Mutational analysis of a minibinder against a PiggyBac domain protein

The target was a PiggyBac transposable element-derived protein domain-containing protein from Bacillales.

Target sequence: MNTIPQSIIQSKYLMGTLNLFLKHHKLRRYCSNQYIDVVNETINVSALKRISRPWSKSEKFMLALALHLYNESNKVNLSDMDCLDDVNKRLAFEAIHLRFQ

Starting minibinder, 70 residues: SIEDFTKEEKELLKEFTLLNIELRPQMNKEQIKEGVKNASEEERKEVLKEAGKNGRKFMRERKALLKALD

Predicted structure:
Amino acid sequence: MNTIPQSIIQSKYLMGTLNLFLKHHKLRRYCSNQYIDVVNETINVSALKRISRPWSKSEKFMLALALHLYNESNKVNLSDMDCLDDVNKRLAFEAIHLRFQ
Amino acid sequence: SIEDFTKEEKELLKEFTLLNIELRPQMNKEQIKEGVKNASEEERKEVLKEAGKNGRKFMRERKALLKALD
Repeated sequence: MNTIPQSIIQSKYLMGTLNLFLKHHKLRRYCSNQYIDVVNETINVSALKRISRPWSKSEKFMLALALHLYNESNKVNLSDMDCLDDVNKRLAFEAIHLRFQ
Repeated sequence: SIEDFTKEEKELLKEFTLLNIELRPQMNKEQIKEGVKNASEEERKEVLKEAGKNGRKFMRERKALLKALD
């Protein structure tokens, strides 16, 4: 009797973004539904940008990448990857791979 | 559809969904606090009614998603 609503996630485009949020040391603090609603496929971009205002350049880049992978309106400059340490660089490539595989 | 997801993608979505559920109590408290700020008695009753409805919908949807990922 209980079927899955059509609003349940049907897009693989979210996978890179979810991976970043689950694994990045700062982003993993914001996995609650008020920031990312996996069922309705929404991300509260304005709240995340407001919260990230004091973050480091590396942390801001990782958020921007997560948002870009899901919603192309958030642009990233790939040369900013030079500011990432080895762990975050691997996470960035992993997220890109998950998004486009 | 979910059937087209790889094993890795299904596990990722399952892990995120479980974390969503774990963090739900904090989110619900924040929504209620904001909604009752400067609220009349009737407005407060409506905020609490909507919070209950949203909580039941939230859990129903996540449980259905987890079942589909099994």

The site combined a helical surface of the target, including Lys12, Met15, Leu18, Leu22 and Cys31, with a loop from Ser32 to Val39. The binder's first helix lay across both, while its second met the loop and the target's N-terminal segment. All structures and binding outcomes were predictions from modelled interfaces, not measurements. Each mutant was made from, and compared with, the best design so far, termed the parent sequence.

The first mutant changed leucine 13 to aspartate and glutamate 61 to methionine. In the first helix, Leu13 had touched target Ile9, Met15 and Val38; in the second, Glu61 had touched target Val39. The pair was predicted to be highly detrimental to binding, and the mutant could not be placed reliably. A charge in a hydrophobic patch was a plausible cause, although the mutations were not separated.

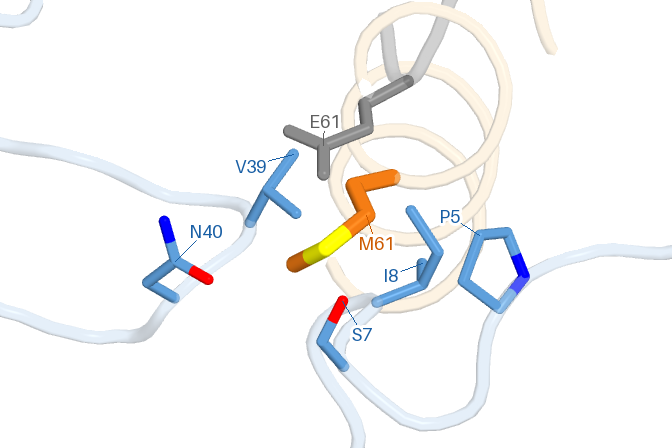
Glutamate 61 to methionine, overlaid on the parent's pose near target Ile8, Val39 and Asn40, with the old side chain gray, the new one orange and target residues blue. The close-ups each come from a single predicted structure, whose polar contacts are dashed; a bond that most other predictions lack is treated as absent in the text.

Phenylalanine 5 to histidine was paired with leucine 13 to methionine. Phe5, in the binder's N-terminal loop, had rested on target Lys12 and Met15, beside the patch covered by Leu13. Predicted binding deteriorated. His5 touched target Ile9 and Lys12 and hydrogen-bonded to the Ile9 backbone, while Met13 kept only target Met15. Reduced hydrophobic coverage may have outweighed the new bond.

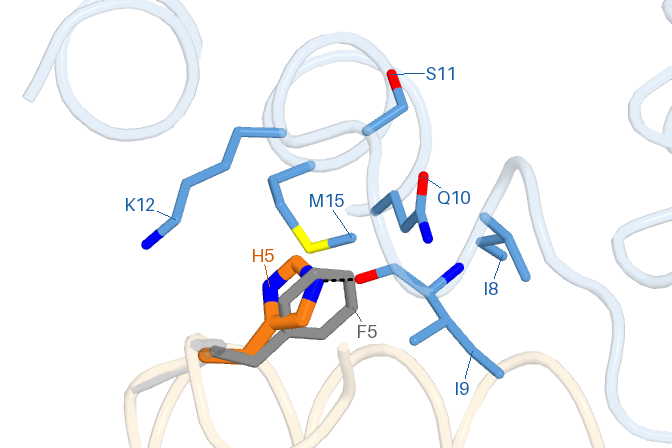
Phenylalanine 5 to histidine, with target Ile9, Lys12 and Met15.

Phenylalanine 5 to leucine replaced the same ring, accompanied by methionine 27 to glutamate, where the first helix had met target Asn33 and Gln34. This yielded a binder expected to grip more firmly, and it became the parent sequence. Leu5 kept target Met15, though binder Asp4 lost its backbone hydrogen bond to target Lys12. Glu27 touched target Ser32 through Gln34 and hydrogen-bonded to the Asn33 and Gln34 backbone. A carboxylate plausibly suited this polar loop, but either mutation could have supplied the gain.

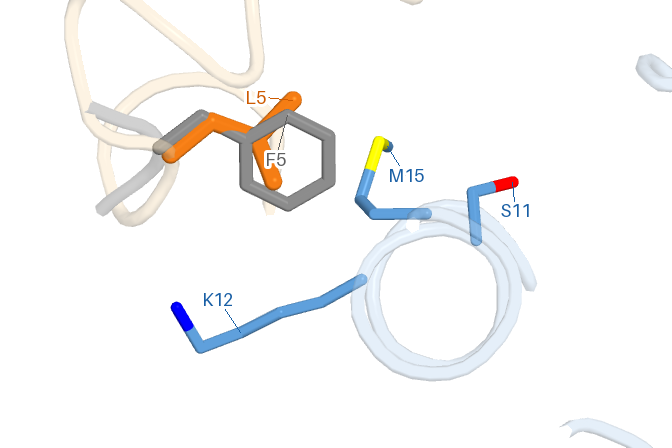
Phenylalanine 5 to leucine, with target Ser11, Lys12 and Met15.

Glutamate 9 to leucine was combined with leucine 13 to phenylalanine. Glu9, in the first helix, had lain against target Met15, formed a salt bridge with Lys12 and hydrogen-bonded to Gln101; Leu13 had touched target Met15 and Val38. Much weaker binding was computed, with no dependable bound arrangement. Crowding by the larger ring, perhaps compounded by lost polar contacts, could have been responsible.

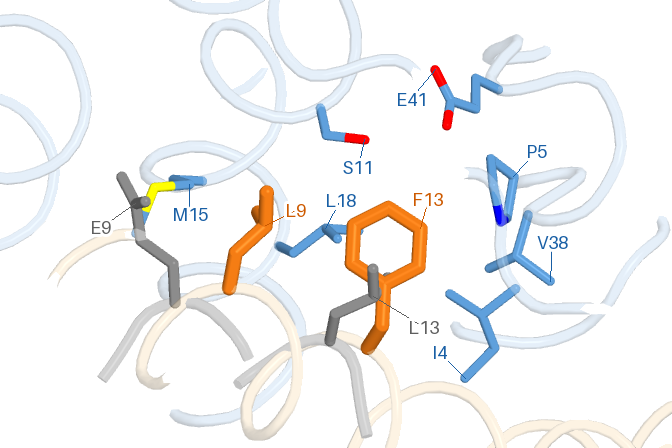
Glutamate 9 to leucine and leucine 13 to phenylalanine, with target Met15, Leu18 and Val38.

Another mutant carried glutamate 27 to glutamine and glutamate 30 to proline. Glu27 had engaged target Ser32 through Gln34, whereas Glu30 had no stable contact. The prediction classified it as affinity-reducing. Gln27 retained only target Asn33, and Pro30 made no lasting contact. Proline lacks the amide hydrogen needed for helical bonding and may have unsettled the first helix, so the loss could not be assigned to glutamine.

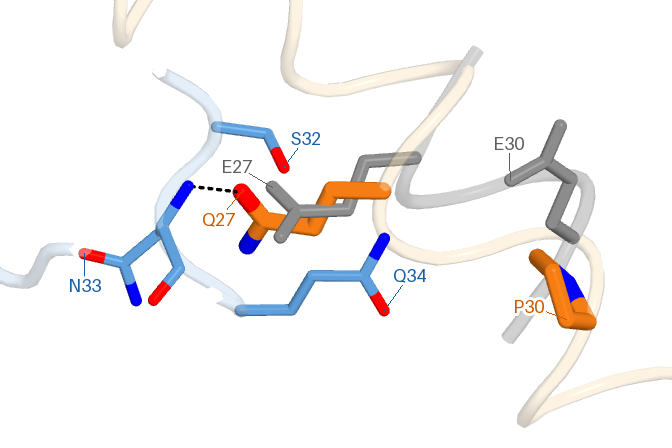
Glutamate 27 to glutamine and glutamate 30 to proline, with target Ser32, Asn33 and Gln34.

Glutamate 9 to arginine altered the partner of target Lys12 and Gln101, while glutamate 15 to proline altered a residue lying on target Leu22. Following these mutations, the binder was predicted to bind far more weakly. Both new residues kept their packing partners, but the salt bridge and hydrogen bond vanished, and binder Leu5, Leu13 and Asn20 lost contacts. A mid-helix proline and a positive charge beside target Lys12 were both likely liabilities.

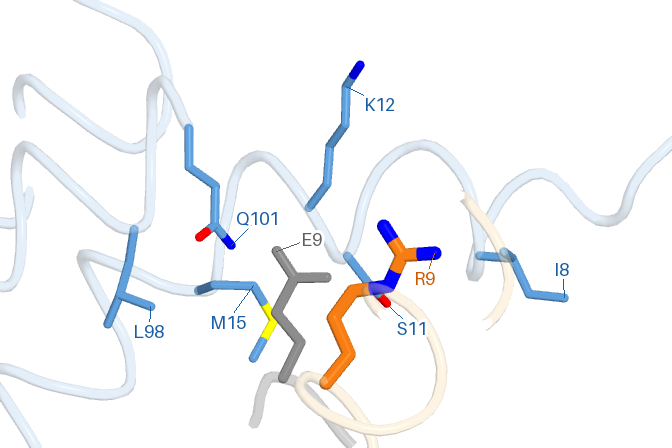
Glutamate 9 to arginine, with target Lys12, Met15 and Gln101.

Arginine 24 to tyrosine was tested with leucine 48 to lysine. Arg24 had grazed target Asn33, and Leu48, in the second helix, had no persistent target partner. For predicted binding, the pair was neutral. Neither new residue engaged the target, consistent with peripheral positions, although binder Glu27 lost its packing against target Ser32.

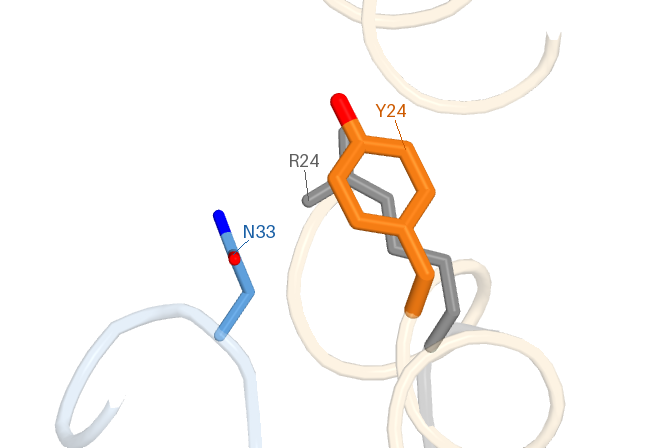
Arginine 24 to tyrosine, with target Asn33.

Phenylalanine 16 to valine came with glutamate 61 to glutamine. Phe16, midway along the first helix, had spanned target Leu18, Leu22, Cys31, Ile36 and Val38; Glu61 had touched target Val39. Modelled binding remained comparable. Val16 kept target Leu18 and Val38, and Gln61 kept Val39. Binder Thr17 and Leu65 now reached target Val38, and binder Asn20 bonded to the target Ile36 backbone, possibly compensating for the missing ring.

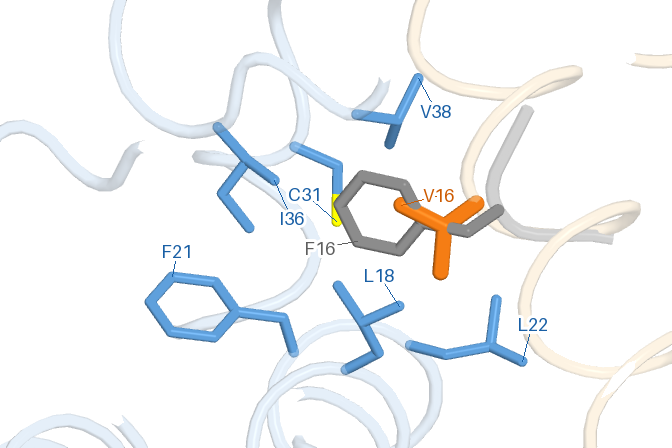
Phenylalanine 16 to valine, with target Leu18, Leu22, Cys31, Ile36 and Val38.

Phenylalanine 16 to valine was then paired with asparagine 20 to glutamine. A helical turn beyond the ring's hydrophobic patch, Asn20 had touched target Asn33 and hydrogen-bonded to the Cys31 backbone. The resulting binder was predicted to hold the target more firmly and became the parent sequence. Val16 touched only target Leu18, and binder Glu27 released target Asn33, but Gln20 met target Ser32 and bonded to the backbone at both Cys31 and Ile36. Since valine had brought no gain in the preceding mutant, the longer amide was the likelier contributor.

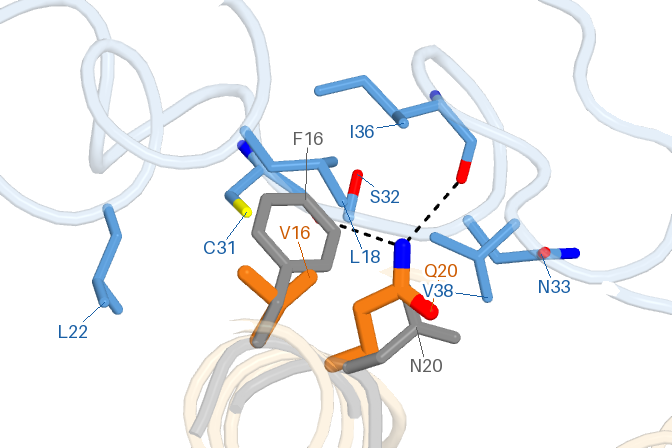
Phenylalanine 16 to valine and asparagine 20 to glutamine, with target Leu18, Cys31, Ser32 and Ile36.

Aspartate 4 to asparagine accompanied valine 16 to isoleucine. Asp4 had brushed target Lys12, and Val16 had touched target Leu18. The computation gave weaker binding. Asn4 remained marginal, while Ile16 added target Leu22 and Cys31, and binder Glu27 lost a hydrogen bond to target Ser32. These contacts did not clearly explain the decline.

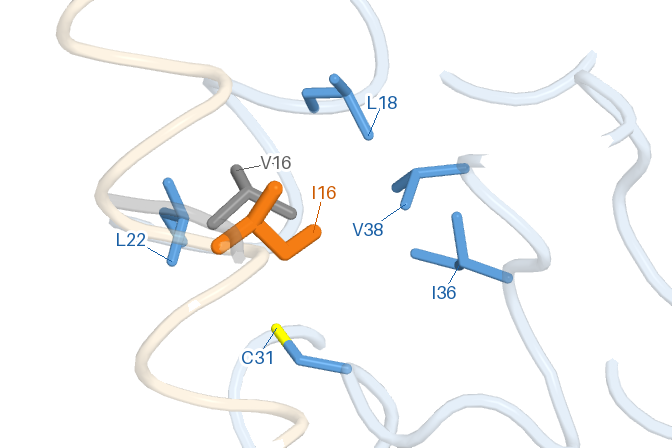
Valine 16 to isoleucine, with target Leu18, Leu22 and Cys31.

Leucine 13 to valine was combined with alanine 64 to serine. In this parent, Leu13 had touched target Val38, and Ala64, in the second helix, target Ile4. The mutant was classed as neutral for predicted affinity. Val13 met target Ile9 and Met15 instead, binder Gln20 picked up Val38, and Ser64 disengaged. A compact aliphatic residue apparently still served the hydrophobic patch.

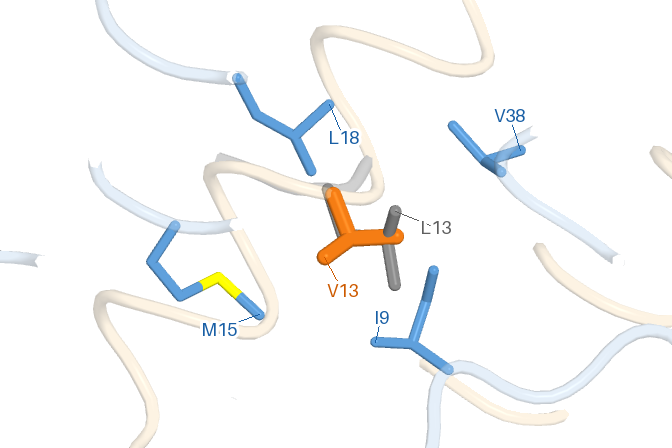
Leucine 13 to valine, with target Ile9, Met15 and Val38.

Leucine 48 to valine and asparagine 54 to arginine altered second-helix residues that had no stable target contacts. Afterwards, the binder was expected to bind about as strongly as before. Neither replacement engaged the target, which probably explained the tolerance.

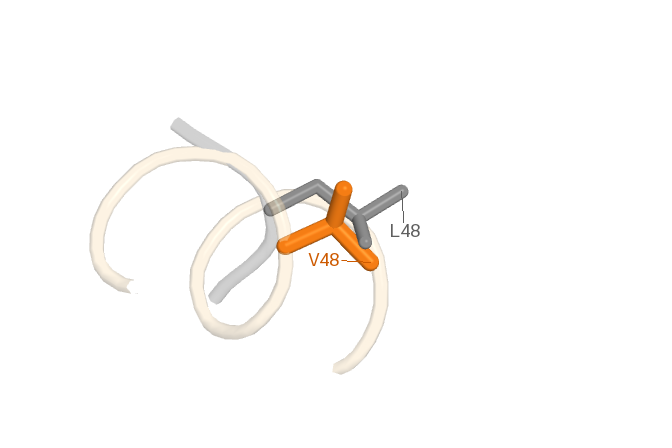
Leucine 48 to valine, with no target residue near enough to draw.

Asparagine 54 to arginine, outside the interface, recurred with arginine 62 to asparagine. Arg62 had hydrogen-bonded from the second helix to target Asn33. The predicted effect on binding was neutral. Arg54 stayed clear and Asn62 only skimmed target Val39. Binder Val16 gained target Leu22, while binder Glu61 approached the like charge of target Asp37. The arginine's hydrogen bond appeared dispensable.

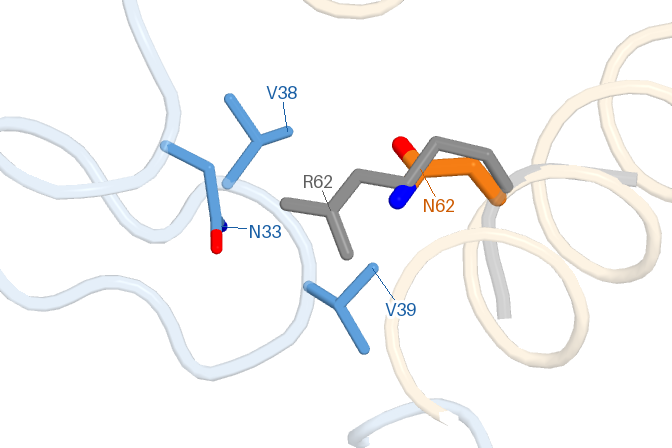
Arginine 62 to asparagine, with target Asn33, Val38 and Val39.

Glutamate 3 to arginine was paired with glutamate 27 to glutamine. Glu3 had grazed target Gln6; Glu27 had hydrogen-bonded to target Ser32 and the Gln34 backbone. Computed binding stayed comparable. Arg3 made no lasting contact, while Gln27 bonded to target Asn33 and rested on Gln34. Binder Gln31 gained a bond to target Gln34 as binder Arg62 lost its own to Asn33. The loop seemed to accept alternative polar partners, making proline the stronger suspect in the earlier Gln27 mutant.

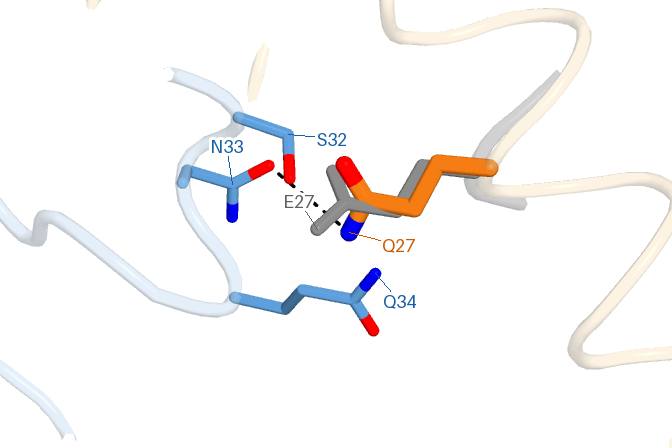
Glutamate 27 to glutamine, with target Ser32, Asn33 and Gln34.

Glutamate 9 to glutamine came with glutamate 61 to glutamine. Glu9 had engaged target Lys12, Met15 and Gln101, and Glu61 target Val39. This yielded a binder modelled to grip about as firmly as the parent sequence. Gln9 kept only target Met15 and Gln61 kept Val39, while binder Leu12 and Glu27 lost contacts. The salt bridge thus appeared inessential, and its loss alone was unlikely to explain the earlier large declines.

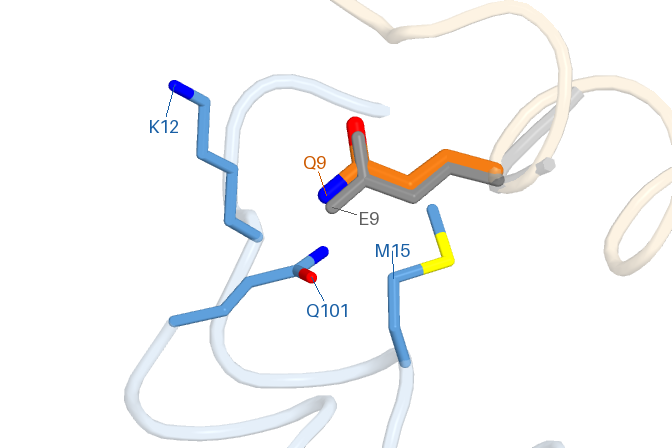
Glutamate 9 to glutamine, with target Lys12, Met15 and Gln101.

Glutamate 3 to lysine accompanied valine 16 to phenylalanine. Glu3 had lightly touched target Gln6, and Val16 had rested on target Leu18. Essentially unaltered binding was computed. Lys3 had no steady partner, whereas Phe16 covered target Leu18, Phe21, Leu22, Cys31, Ile36 and Val38. Elsewhere, gains including a salt bridge from binder Arg62 to target Asp37 came with losses at target Arg28 and Ser32. These shifts may have offset one another.

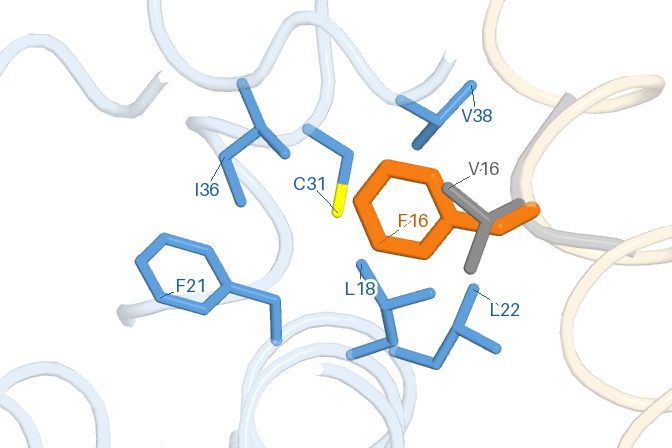
Valine 16 to phenylalanine, with target Leu18, Phe21, Leu22, Cys31, Ile36 and Val38.

Isoleucine 2 to methionine and threonine 6 to aspartate altered the binder's N-terminal loop. Ile2 had skimmed target Gln6 and Ile9, and Thr6 target Lys12. The predicted classification was affinity-neutral. Met2 brushed target Ile8 and Gln10, Asp6 brushed target Gln101, and binder Gln20 gained target Val38. The loop contacts were probably too slight to matter.

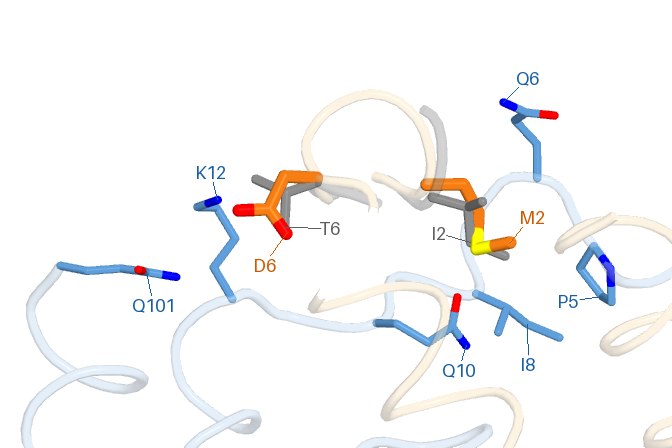
Isoleucine 2 to methionine and threonine 6 to aspartate, with target Gln6, Ile8, Gln10, Lys12 and Gln101.

Glutamate 3 to lysine, near target Gln6, was also combined with glutamine 20 to asparagine. Gln20 had bridged the target backbone at Cys31 and Ile36 and touched Ser32. Following these mutations, the binder was predicted to bind more weakly. Lys3 again made no stable contact. Asn20 kept both backbone bonds but lay against target Asn33 and Val38, and binder Glu27 lost its bond to target Ser32, despite gains elsewhere. Because Lys3 had appeared in a neutral mutant, the shorter amide was the likelier cause, perhaps through less favorable geometry.

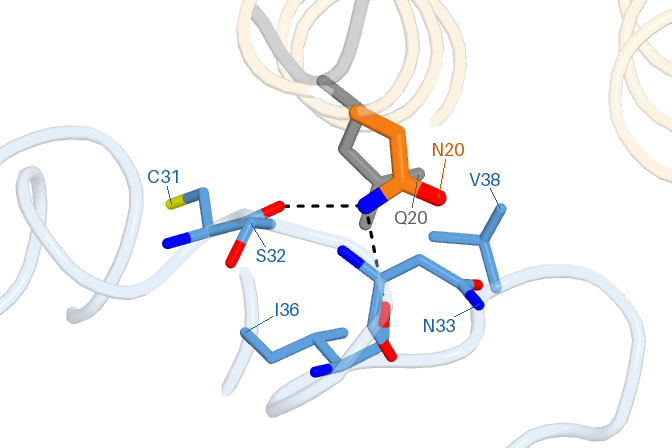
Glutamine 20 to asparagine, with target Cys31, Ser32, Asn33, Ile36 and Val38.

The best design carried phenylalanine 5 to leucine, phenylalanine 16 to valine, asparagine 20 to glutamine and methionine 27 to glutamate. Its predicted binding was far better than that of the starting design, and its interface was modelled with confidence.

Final sequence: SIEDLTKEEKELLKEVTLLQIELRPQENKEQIKEGVKNASEEERKEVLKEAGKNGRKFMRERKALLKALD

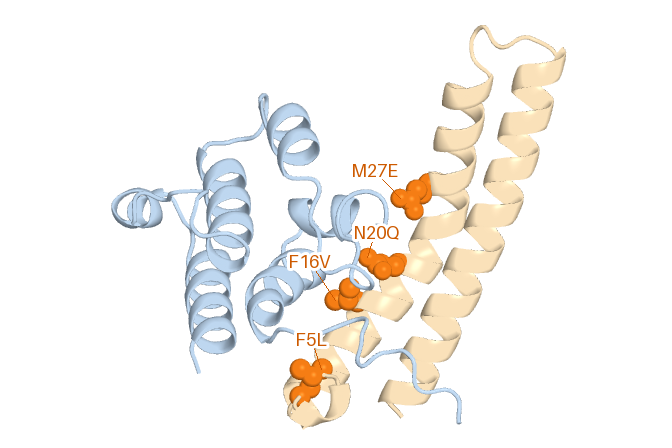
The whole final complex, with the target pale blue, the binder pale orange and side chains that differ from the start as orange spheres.

Overall, the predictions favored an intact first helix presenting hydrophobic side chains to the target's helical surface and polar ones to its loop. Binder Leu5, Leu12, Leu13, Val16, Leu19 and Leu23 covered a strip including target Met15, Leu18, Leu22, Cys31 and Val38, supported by binder Phe58, Glu61 and Ala64 nearby; positions 12, 19, 23 and 58 were never varied. Leucine or valine suited position 13, and valine or phenylalanine position 16. Toward the target loop, the predictions favored glutamine at binder position 20 and a hydrogen-bonding glutamate or glutamine at 27, while position 9 also accepted either of these.

The predictions argued against proline in the first helix and against aspartate, methionine or phenylalanine at binder position 13, leucine or arginine at 9, histidine at 5 and isoleucine at 16, although each was seen only alongside another mutation. Additional contacts alone did not reliably improve predicted binding.